# Recognition of a CHC2-type zinc finger protein by a helical minibinder

A tryptophan marked the site, its broad indole ring sharing a helix with a phenylalanine and several acidic side chains. It belonged to the target, a zinc finger CHC2-type domain-containing protein from the Chryseobacterium group, of which the sequence below may be a single domain.

Target sequence: MNCIQFNSISLEEVLLSLGHLPTKQNEKEAWYLNPFANESQASFKINKSLNKWYLFSEGIGGNNTDFMKKYLNASVNEVLFWAEDQNFSSFQNQKFSNNKLENLSKTMRSLK

Starting minibinder, 65 residues: SKELGRLLIRQAREAQQAAIQDPDKLPTFRAAVELLKENATSKRMRFFYRVYKDEFKRIAARYAQ

A model of the two together, with the target as the first chain:
Amino acid sequence: MNCIQFNSISLEEVLLSLGHLPTKQNEKEAWYLNPFANESQASFKINKSLNKWYLFSEGIGGNNTDFMKKYLNASVNEVLFWAEDQNFSSFQNQKFSNNKLENLSKTMRSLK
Amino acid sequence: SKELGRLLIRQAREAQQAAIQDPDKLPTFRAAVELLKENATSKRMRFFYRVYKDEFKRIAARYAQ
């Protein structure tokens, strides 16, 4: 996996994989408690269309790679190692064969 | 071996996901982190040990509130 592929994964999916849920959201943005510290302030926001985050308490923001570098205190290569082992559903769907993708779509439709 | 390392990382990820949703799964997650620690002989394995150790602490602290 490279940074372009990782940055295309929904930041909401990345946050969910770490156990972070929004405190408030709408179709354009979602607000979270600061995921970098065990704080009670909802100072972290994502823009869903841009797939970017902002932390108001520190005045910083970025893409998925920037988020995970700070979150893990890690290099870009270490973040990509981490990301490859997470089995993000949006990334795994890109790698599936047409047959596997079609079968998954059938299963998801039948559950709805 | 590389295969053992992949297995231990996968087990820690699965244990993390379970512990996120169920505090009764915290002991299983702790055990998975300890296995990573015991096998942290490569740079990659030491990295994943650090990652899941910190995740265990964060999740456990959340439940302690």

No experiments were involved, and all structures and effects on binding were predicted by computation.

In the starting model, the binder's third helix lay against target Trp82 and extended past target Leu72 and Tyr71. Its first helix ran from target Asp85 to Ser17 and Gly19. Each mutant of the binder was made from, and compared with, the best design so far, called the reference.

## 1. R50V

Arg50, in the binder's third helix, hydrogen-bonded to the backbone of target Leu72 and Asn73. Its replacement by valine was predicted to be deleterious and was not kept. No reliable pose emerged, plausibly because a short hydrocarbon side chain has neither the reach nor the hydrogen-bond donors of arginine.

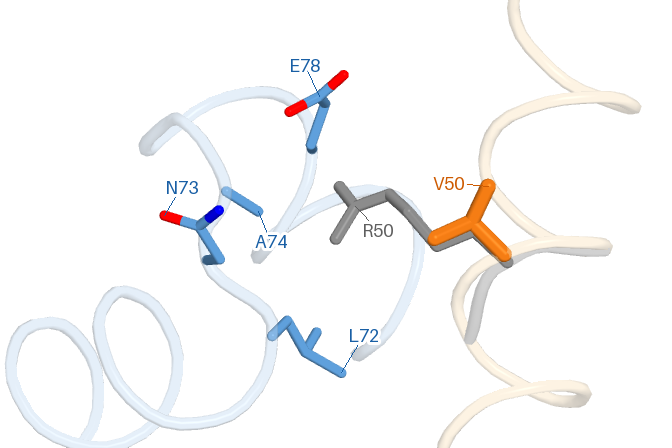
R50V beside target Leu72, Asn73, Ala74 and Glu78, with the old side chain gray, the new one orange and the target residues blue. The close-ups each come from a single predicted structure, whose polar contacts are dashed; some don't hold up in repeat predictions, and the text doesn't count them.

## 2. I9R, Q17D, F47E, E55K

In the first helix, Ile9 rested on target Asp85, and Gln17 hydrogen-bonded to the backbone of target Ser17. In the third, Phe47 lay against target Ala74, Glu78 and Trp82, and Glu55 hydrogen-bonded to target Tyr71. The calculation strongly disfavored the mutant and could not place it with confidence. Putting a carboxylate near target Glu78 may have contributed, although no mutation was tested alone.

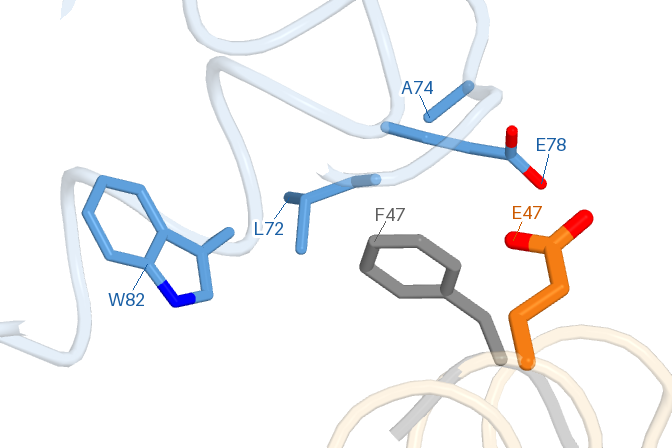
F47E overlaid on the reference pose, near target Ala74, Glu78 and Trp82.

## 3. R50L

Leucine replaced Arg50, the binder's link to the backbone of target Leu72 and Asn73. This mutant underperformed badly in silico, and its position was uncertain. As with valine, the likely difficulty was a nonpolar group where the target offered polar partners.

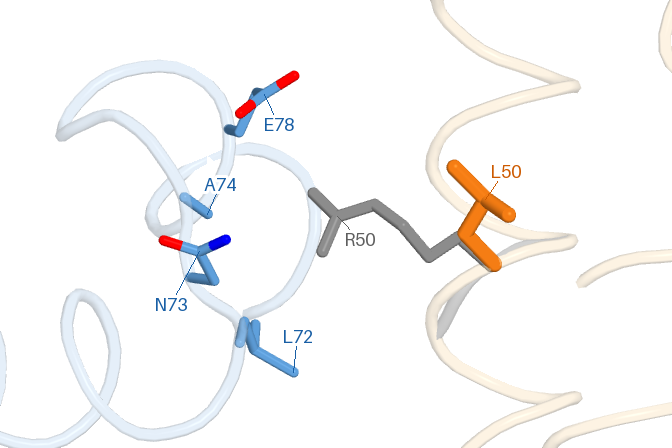
R50L superimposed on the reference pose, beside target Leu72, Asn73 and Glu78.

## 4. V51T

Binder Val51, in the third helix, sat against target Leu72. Threonine was disfavored by the calculation, which gave no dependable pose. Since the two side chains are nearly the same shape, the result suggested that a hydroxyl was a poor substitute for a methyl next to leucine.

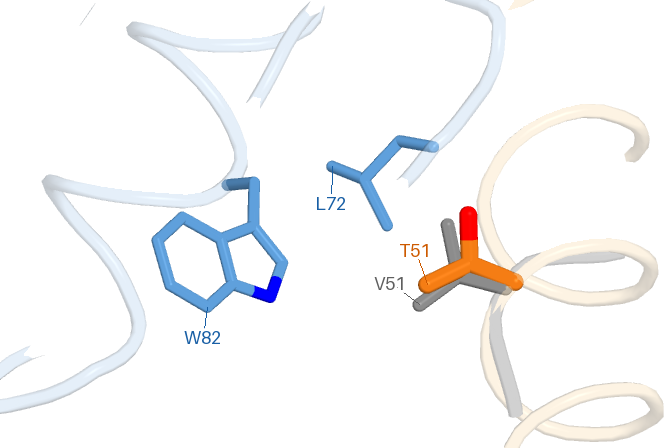
V51T with target Leu72 and Trp82.

## 5. S42T

Ser42, in the loop before the binder's third helix, had no persistent contact with the target. Threonine here was predicted to be beneficial, and the mutant became the reference. The new residue found no steady partner either, so the contacts did not explain the gain.

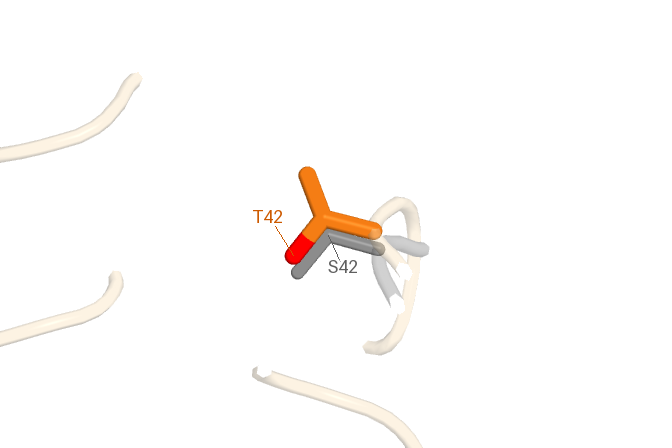
S42T, with no target residue near enough to draw.

## 6. K2Y, Q16Y, R50K, E55V

In the first helix, Lys2 had no regular partner and Gln16 grazed target Ser17 and Leu18. Arg50 bonded to the backbone of target Leu72 and Asn73, while Glu55 both hydrogen-bonded to and lay against target Tyr71. The combination was predicted to be highly deleterious and yielded no trustworthy complex. Disturbing both polar attachments of the third helix was one possible cause.

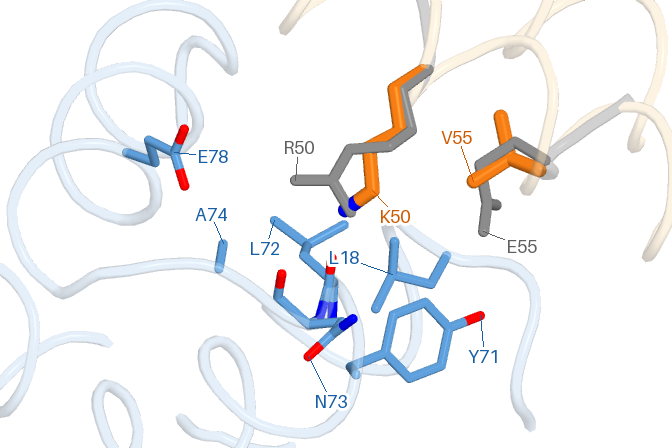
R50K and E55V laid onto the reference pose, near target Tyr71, Leu72, Asn73 and Glu78.

## 7. K2D, R13Y, R50K, Q65N

Arg13, in the first helix, bonded to the backbone of target Asp85 and leaned on target Gln86. Arg50 held the backbone of target Leu72 and Asn73, the terminal Gln65 hydrogen-bonded to target Asn38, and Lys2 had no lasting contact. The mutant fell far below the reference in silico, with its pose unresolved. The loss of both guanidinium groups may have mattered, but their effects could not be separated from the others.

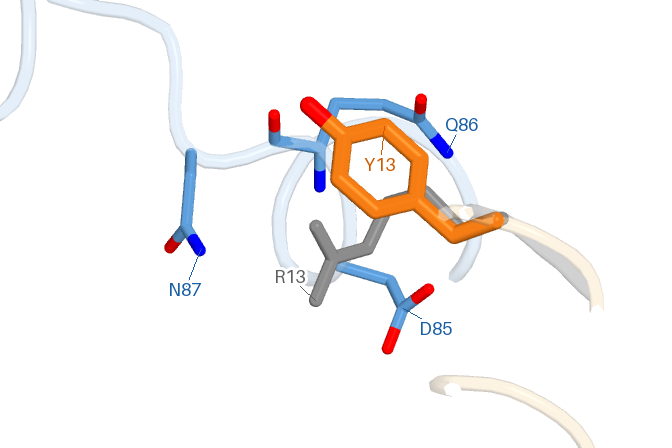
R13Y overlaid on the reference pose, with target Asp85, Gln86 and Asn87.

## 8. I9V, Q16N, F47P, E55R

Ile9 now only brushed target Asp85, as Gln16 did target Ser17 and Leu18. Phe47 covered target Ala74, Glu78 and Trp82, and Glu55 bonded to target Tyr71. These mutations were heavily disfavored by the calculation, and no convincing arrangement was found. Proline was a reasonable suspect, since it removed an aromatic ring and tends to disrupt helices, as was the charge reversal at position 55.

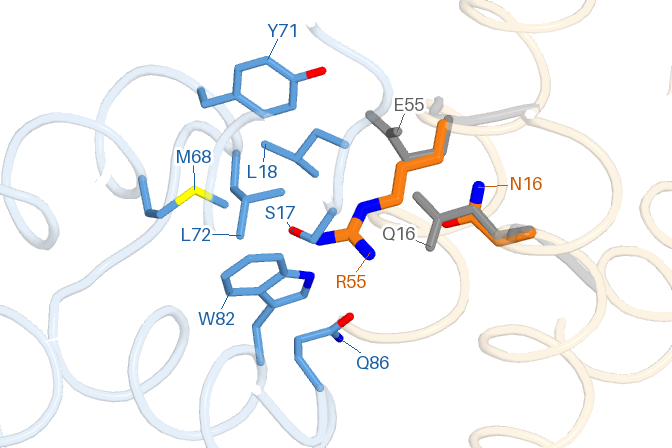
E55R and Q16N superimposed on the reference pose, among target residues including Ser17, Leu18 and Tyr71.

## 9. I20V, R44L, F48Y, Y52F

Ile20, in the first helix, rested on target Gly19. In the third, Phe48 lay against target Trp82 and Asp85, while Arg44 and Tyr52 skimmed target Phe81 and Gln86, respectively. The mutant underperformed by a wide margin in silico and could not be reliably positioned. An added hydroxyl at position 48 might have fitted poorly, but the cause remained open.

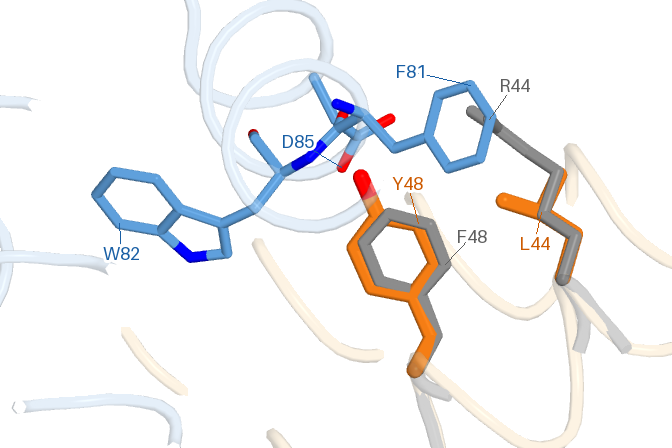
F48Y and R44L laid onto the reference pose, beside target Phe81, Trp82 and Asp85.

## 10. R62H

Near the end of the third helix, Arg62 donated a hydrogen bond to the backbone of target Gly19. Histidine was predicted to be deleterious, so the S42T design remained the reference. His62 made no sustained contact and the binder shifted, suggesting that the shorter side chain could not span the gap.

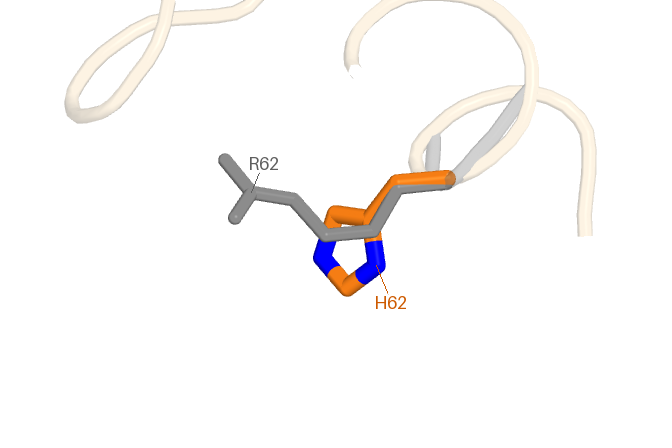
R62H with the earlier binder laid onto the new pose, and no target residue within drawing range.

## 11. D22G

Asp22 occupied the loop after the binder's first helix, without a stable target contact. The glycine mutant outperformed the reference in silico and replaced it. Gly22 was likewise unengaged, and binder Arg58 lost its hydrogen bonds to target Tyr71 and the backbone of target Leu18. Glycine may have eased the turn, but the contacts did not account for the improvement.

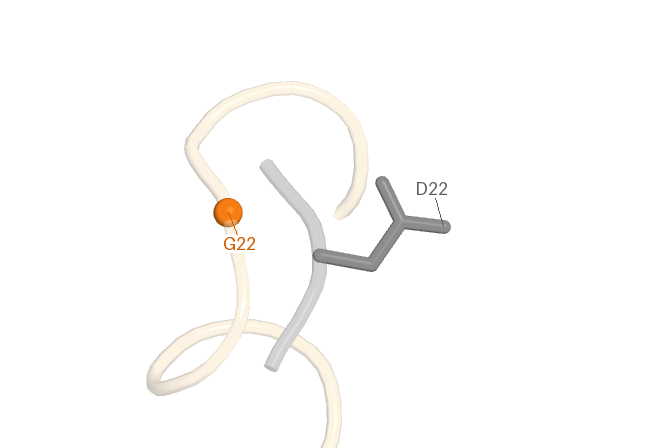
D22G, with no target residue close enough to show.

## 12. K43S, D54N

Lys43 and Asp54 belonged to the third helix, and neither consistently touched the target. The calculation favored the double mutant, which was carried forward.

The new residues also lacked steady contacts, but nearby arginines changed partners. Binder Arg44 formed a salt bridge with target Asp85, Arg58 regained its bond to target Tyr71, and Arg50 released the backbone of target Leu72 and Asn73. Those backbone bonds were thus apparently dispensable. The benefit was probably indirect and could not be assigned to either mutation.

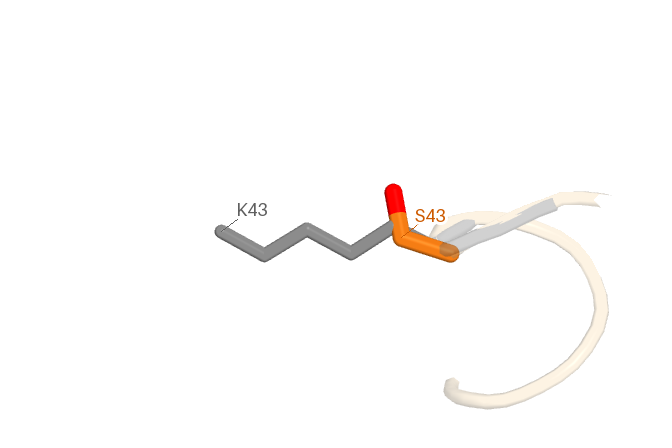
K43S, with no target residue near enough to appear.

## 13. Q17I, F48L, R50M, E55Q

Arg50 by now formed a salt bridge with target Glu78. Gln17 bonded to the backbone of target Ser17, Phe48 contacted target Trp82 and Asp85, and Glu55 engaged target Tyr71. Together, the mutations were predicted to be strongly deleterious.

Ile17 and Met50 had no lasting contacts, and Ile20 came away from target Leu18. Leu48 and Gln55 kept their predecessors' partners, Gln55 added a bond to the backbone of target Leu18, and Arg44 gained a salt bridge with target Glu84. These additions seemingly failed to offset the lost polar contacts or the smaller side chain at position 48.

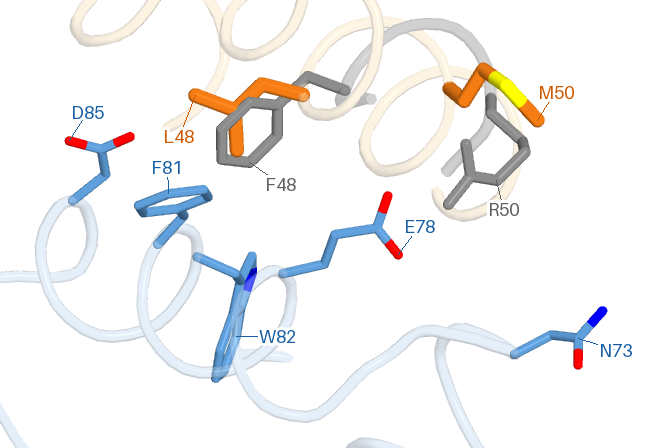
F48L and R50M near target Glu78, Phe81, Trp82 and Asp85.

## 14. R13E, R58K

Arg13 held target Asp85 by both a backbone hydrogen bond and a salt bridge, and lay along target Gln86. In this comparison, Arg58 bonded to the backbone of target Leu18 and to target Tyr71, on which it also rested. The mutant was sharply disfavored by the calculation and had no credible pose. Repulsion between Glu13 and target Asp85 was a likely factor, though lysine may also have been an inadequate substitute for Arg58.

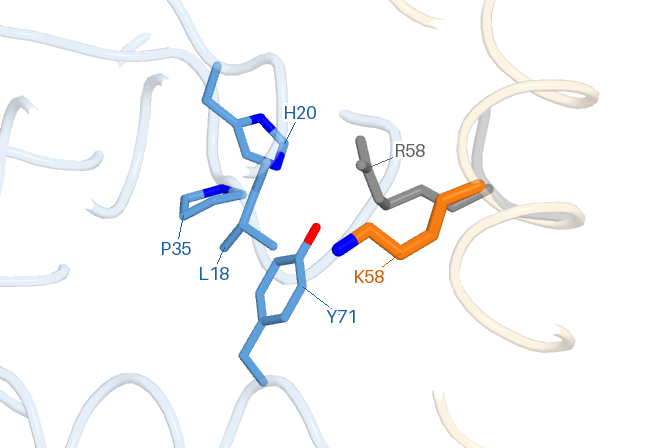
R58K overlaid on the reference pose, with target Leu18, His20, Pro35 and Tyr71.

## 15. F47Y, F48W, V51A, Y52E

Phe47 and Phe48 shared target Trp82 and also met target Glu78 and Asp85, respectively. Val51 contacted target Leu72, and Tyr52 lightly touched target Asp85 and Gln86. In silico, the mutant greatly underperformed, leaving its placement in doubt. Larger rings, a smaller residue at position 51 and a new acid near target Asp85 could each have spoiled the fit.

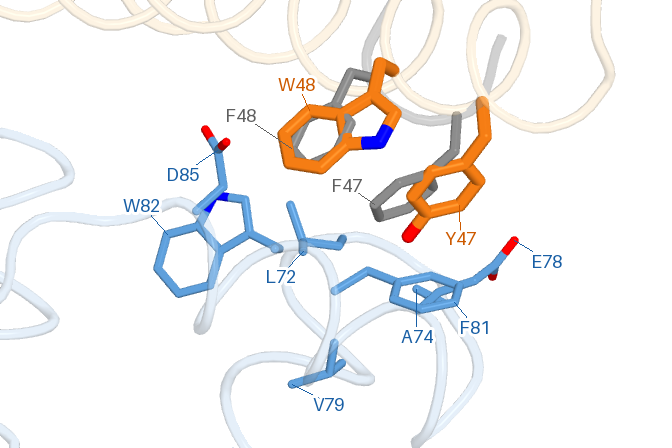
F47Y and F48W superimposed on the reference pose, around target Glu78, Phe81, Trp82 and Asp85.

## 16. K25A, F29L, E38Q, Y63H

Lys25, Phe29 and Glu38 lay in the binder's second helix and Tyr63 in its third, all without persistent target contacts. This set was predicted to be beneficial and gave the next reference.

None of the replacements steadily engaged the target. Binder Arg58 exchanged its earlier bond to target Tyr71 for one to that residue's backbone, and Arg62 gained a bond to the backbone of target Leu18. Arg44 lost its salt bridge with target Asp85, and Glu55 ceased to pack against target Tyr71. These mixed changes offered no clear explanation.

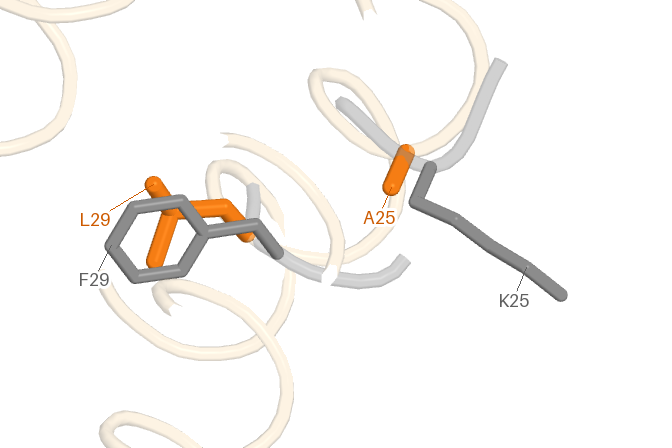
K25A and F29L, with no target residue close enough to draw.

## 17. R58E

Arg58, in the third helix, lay against target Tyr71 and hydrogen-bonded to its backbone. The calculation strongly disfavored glutamate, and the reference stood. Glu58 only grazed target Asn38 and Tyr71, although binder Gln16 gained a bond to the backbone of target Ser17. Glutamate is shorter than arginine and cannot donate a hydrogen bond to a carbonyl, which probably explained the penalty.

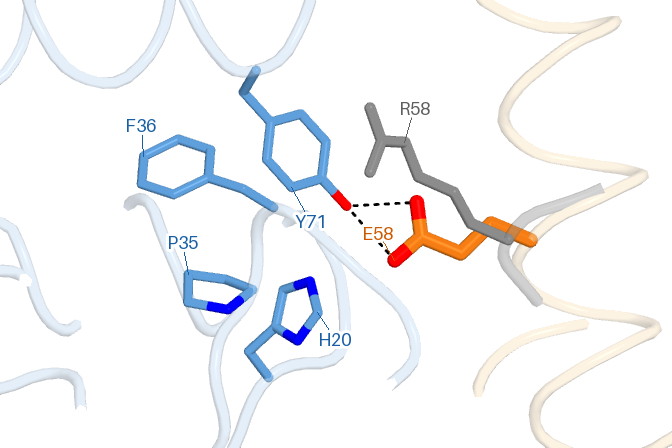
R58E with target His20, Pro35, Phe36 and Tyr71.

## The final design and the preferences of the site

The best design was mutant 16, which carried D22G, K25A, F29L, E38Q, S42T, K43S, D54N and Y63H. It far outperformed the starting binder in silico, and its interface was predicted with confidence.

Final sequence: SKELGRLLIRQAREAQQAAIQGPDALPTLRAAVELLKQNATTSRMRFFYRVYKNEFKRIAARHAQ

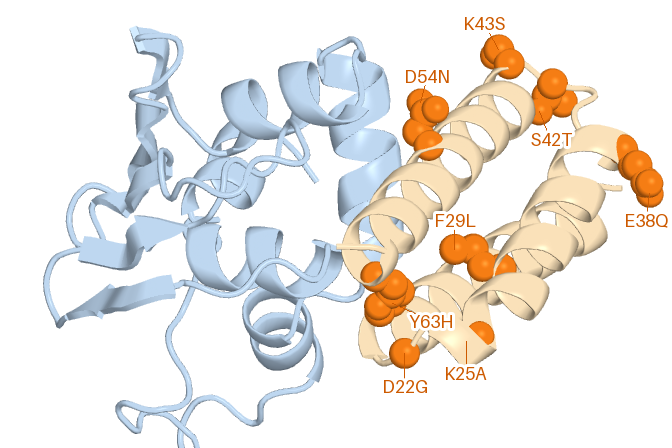
The final complex, with the target pale blue, the binder pale orange and side chains that differ from the start shown as orange spheres.

Every retained mutation lay at a position without steady target contact, so the predictions favored preserving the contacting side chains and adjusting the scaffold around them. At the center of the modelled interface, binder Phe47 and Phe48 met target Trp82 and its neighbors, while Val51 supplied a nonpolar partner for target Leu72. Farther out, Ile20 covered target Leu18 and Gly19.

Around these, the predictions favored long polar side chains. Binder Arg13 and Arg50 paired with target Asp85 and Glu78, and Glu55 hydrogen-bonded to target Tyr71. Gln17, Arg58 and Arg62 reached the target backbone at Ser17, Tyr71 and Leu18, respectively.

The evidence was clearest for Arg50, Val51, Arg58 and Arg62, which were mutated singly. Replacements of Arg13, Gln17, Ile20, Glu55 and the paired phenylalanines were tested, and disfavored, only in combinations. The changes that the predictions most directly argued against were an aliphatic residue at binder position 50, a hydroxyl at 51, an acid at 58 and the shorter histidine at 62.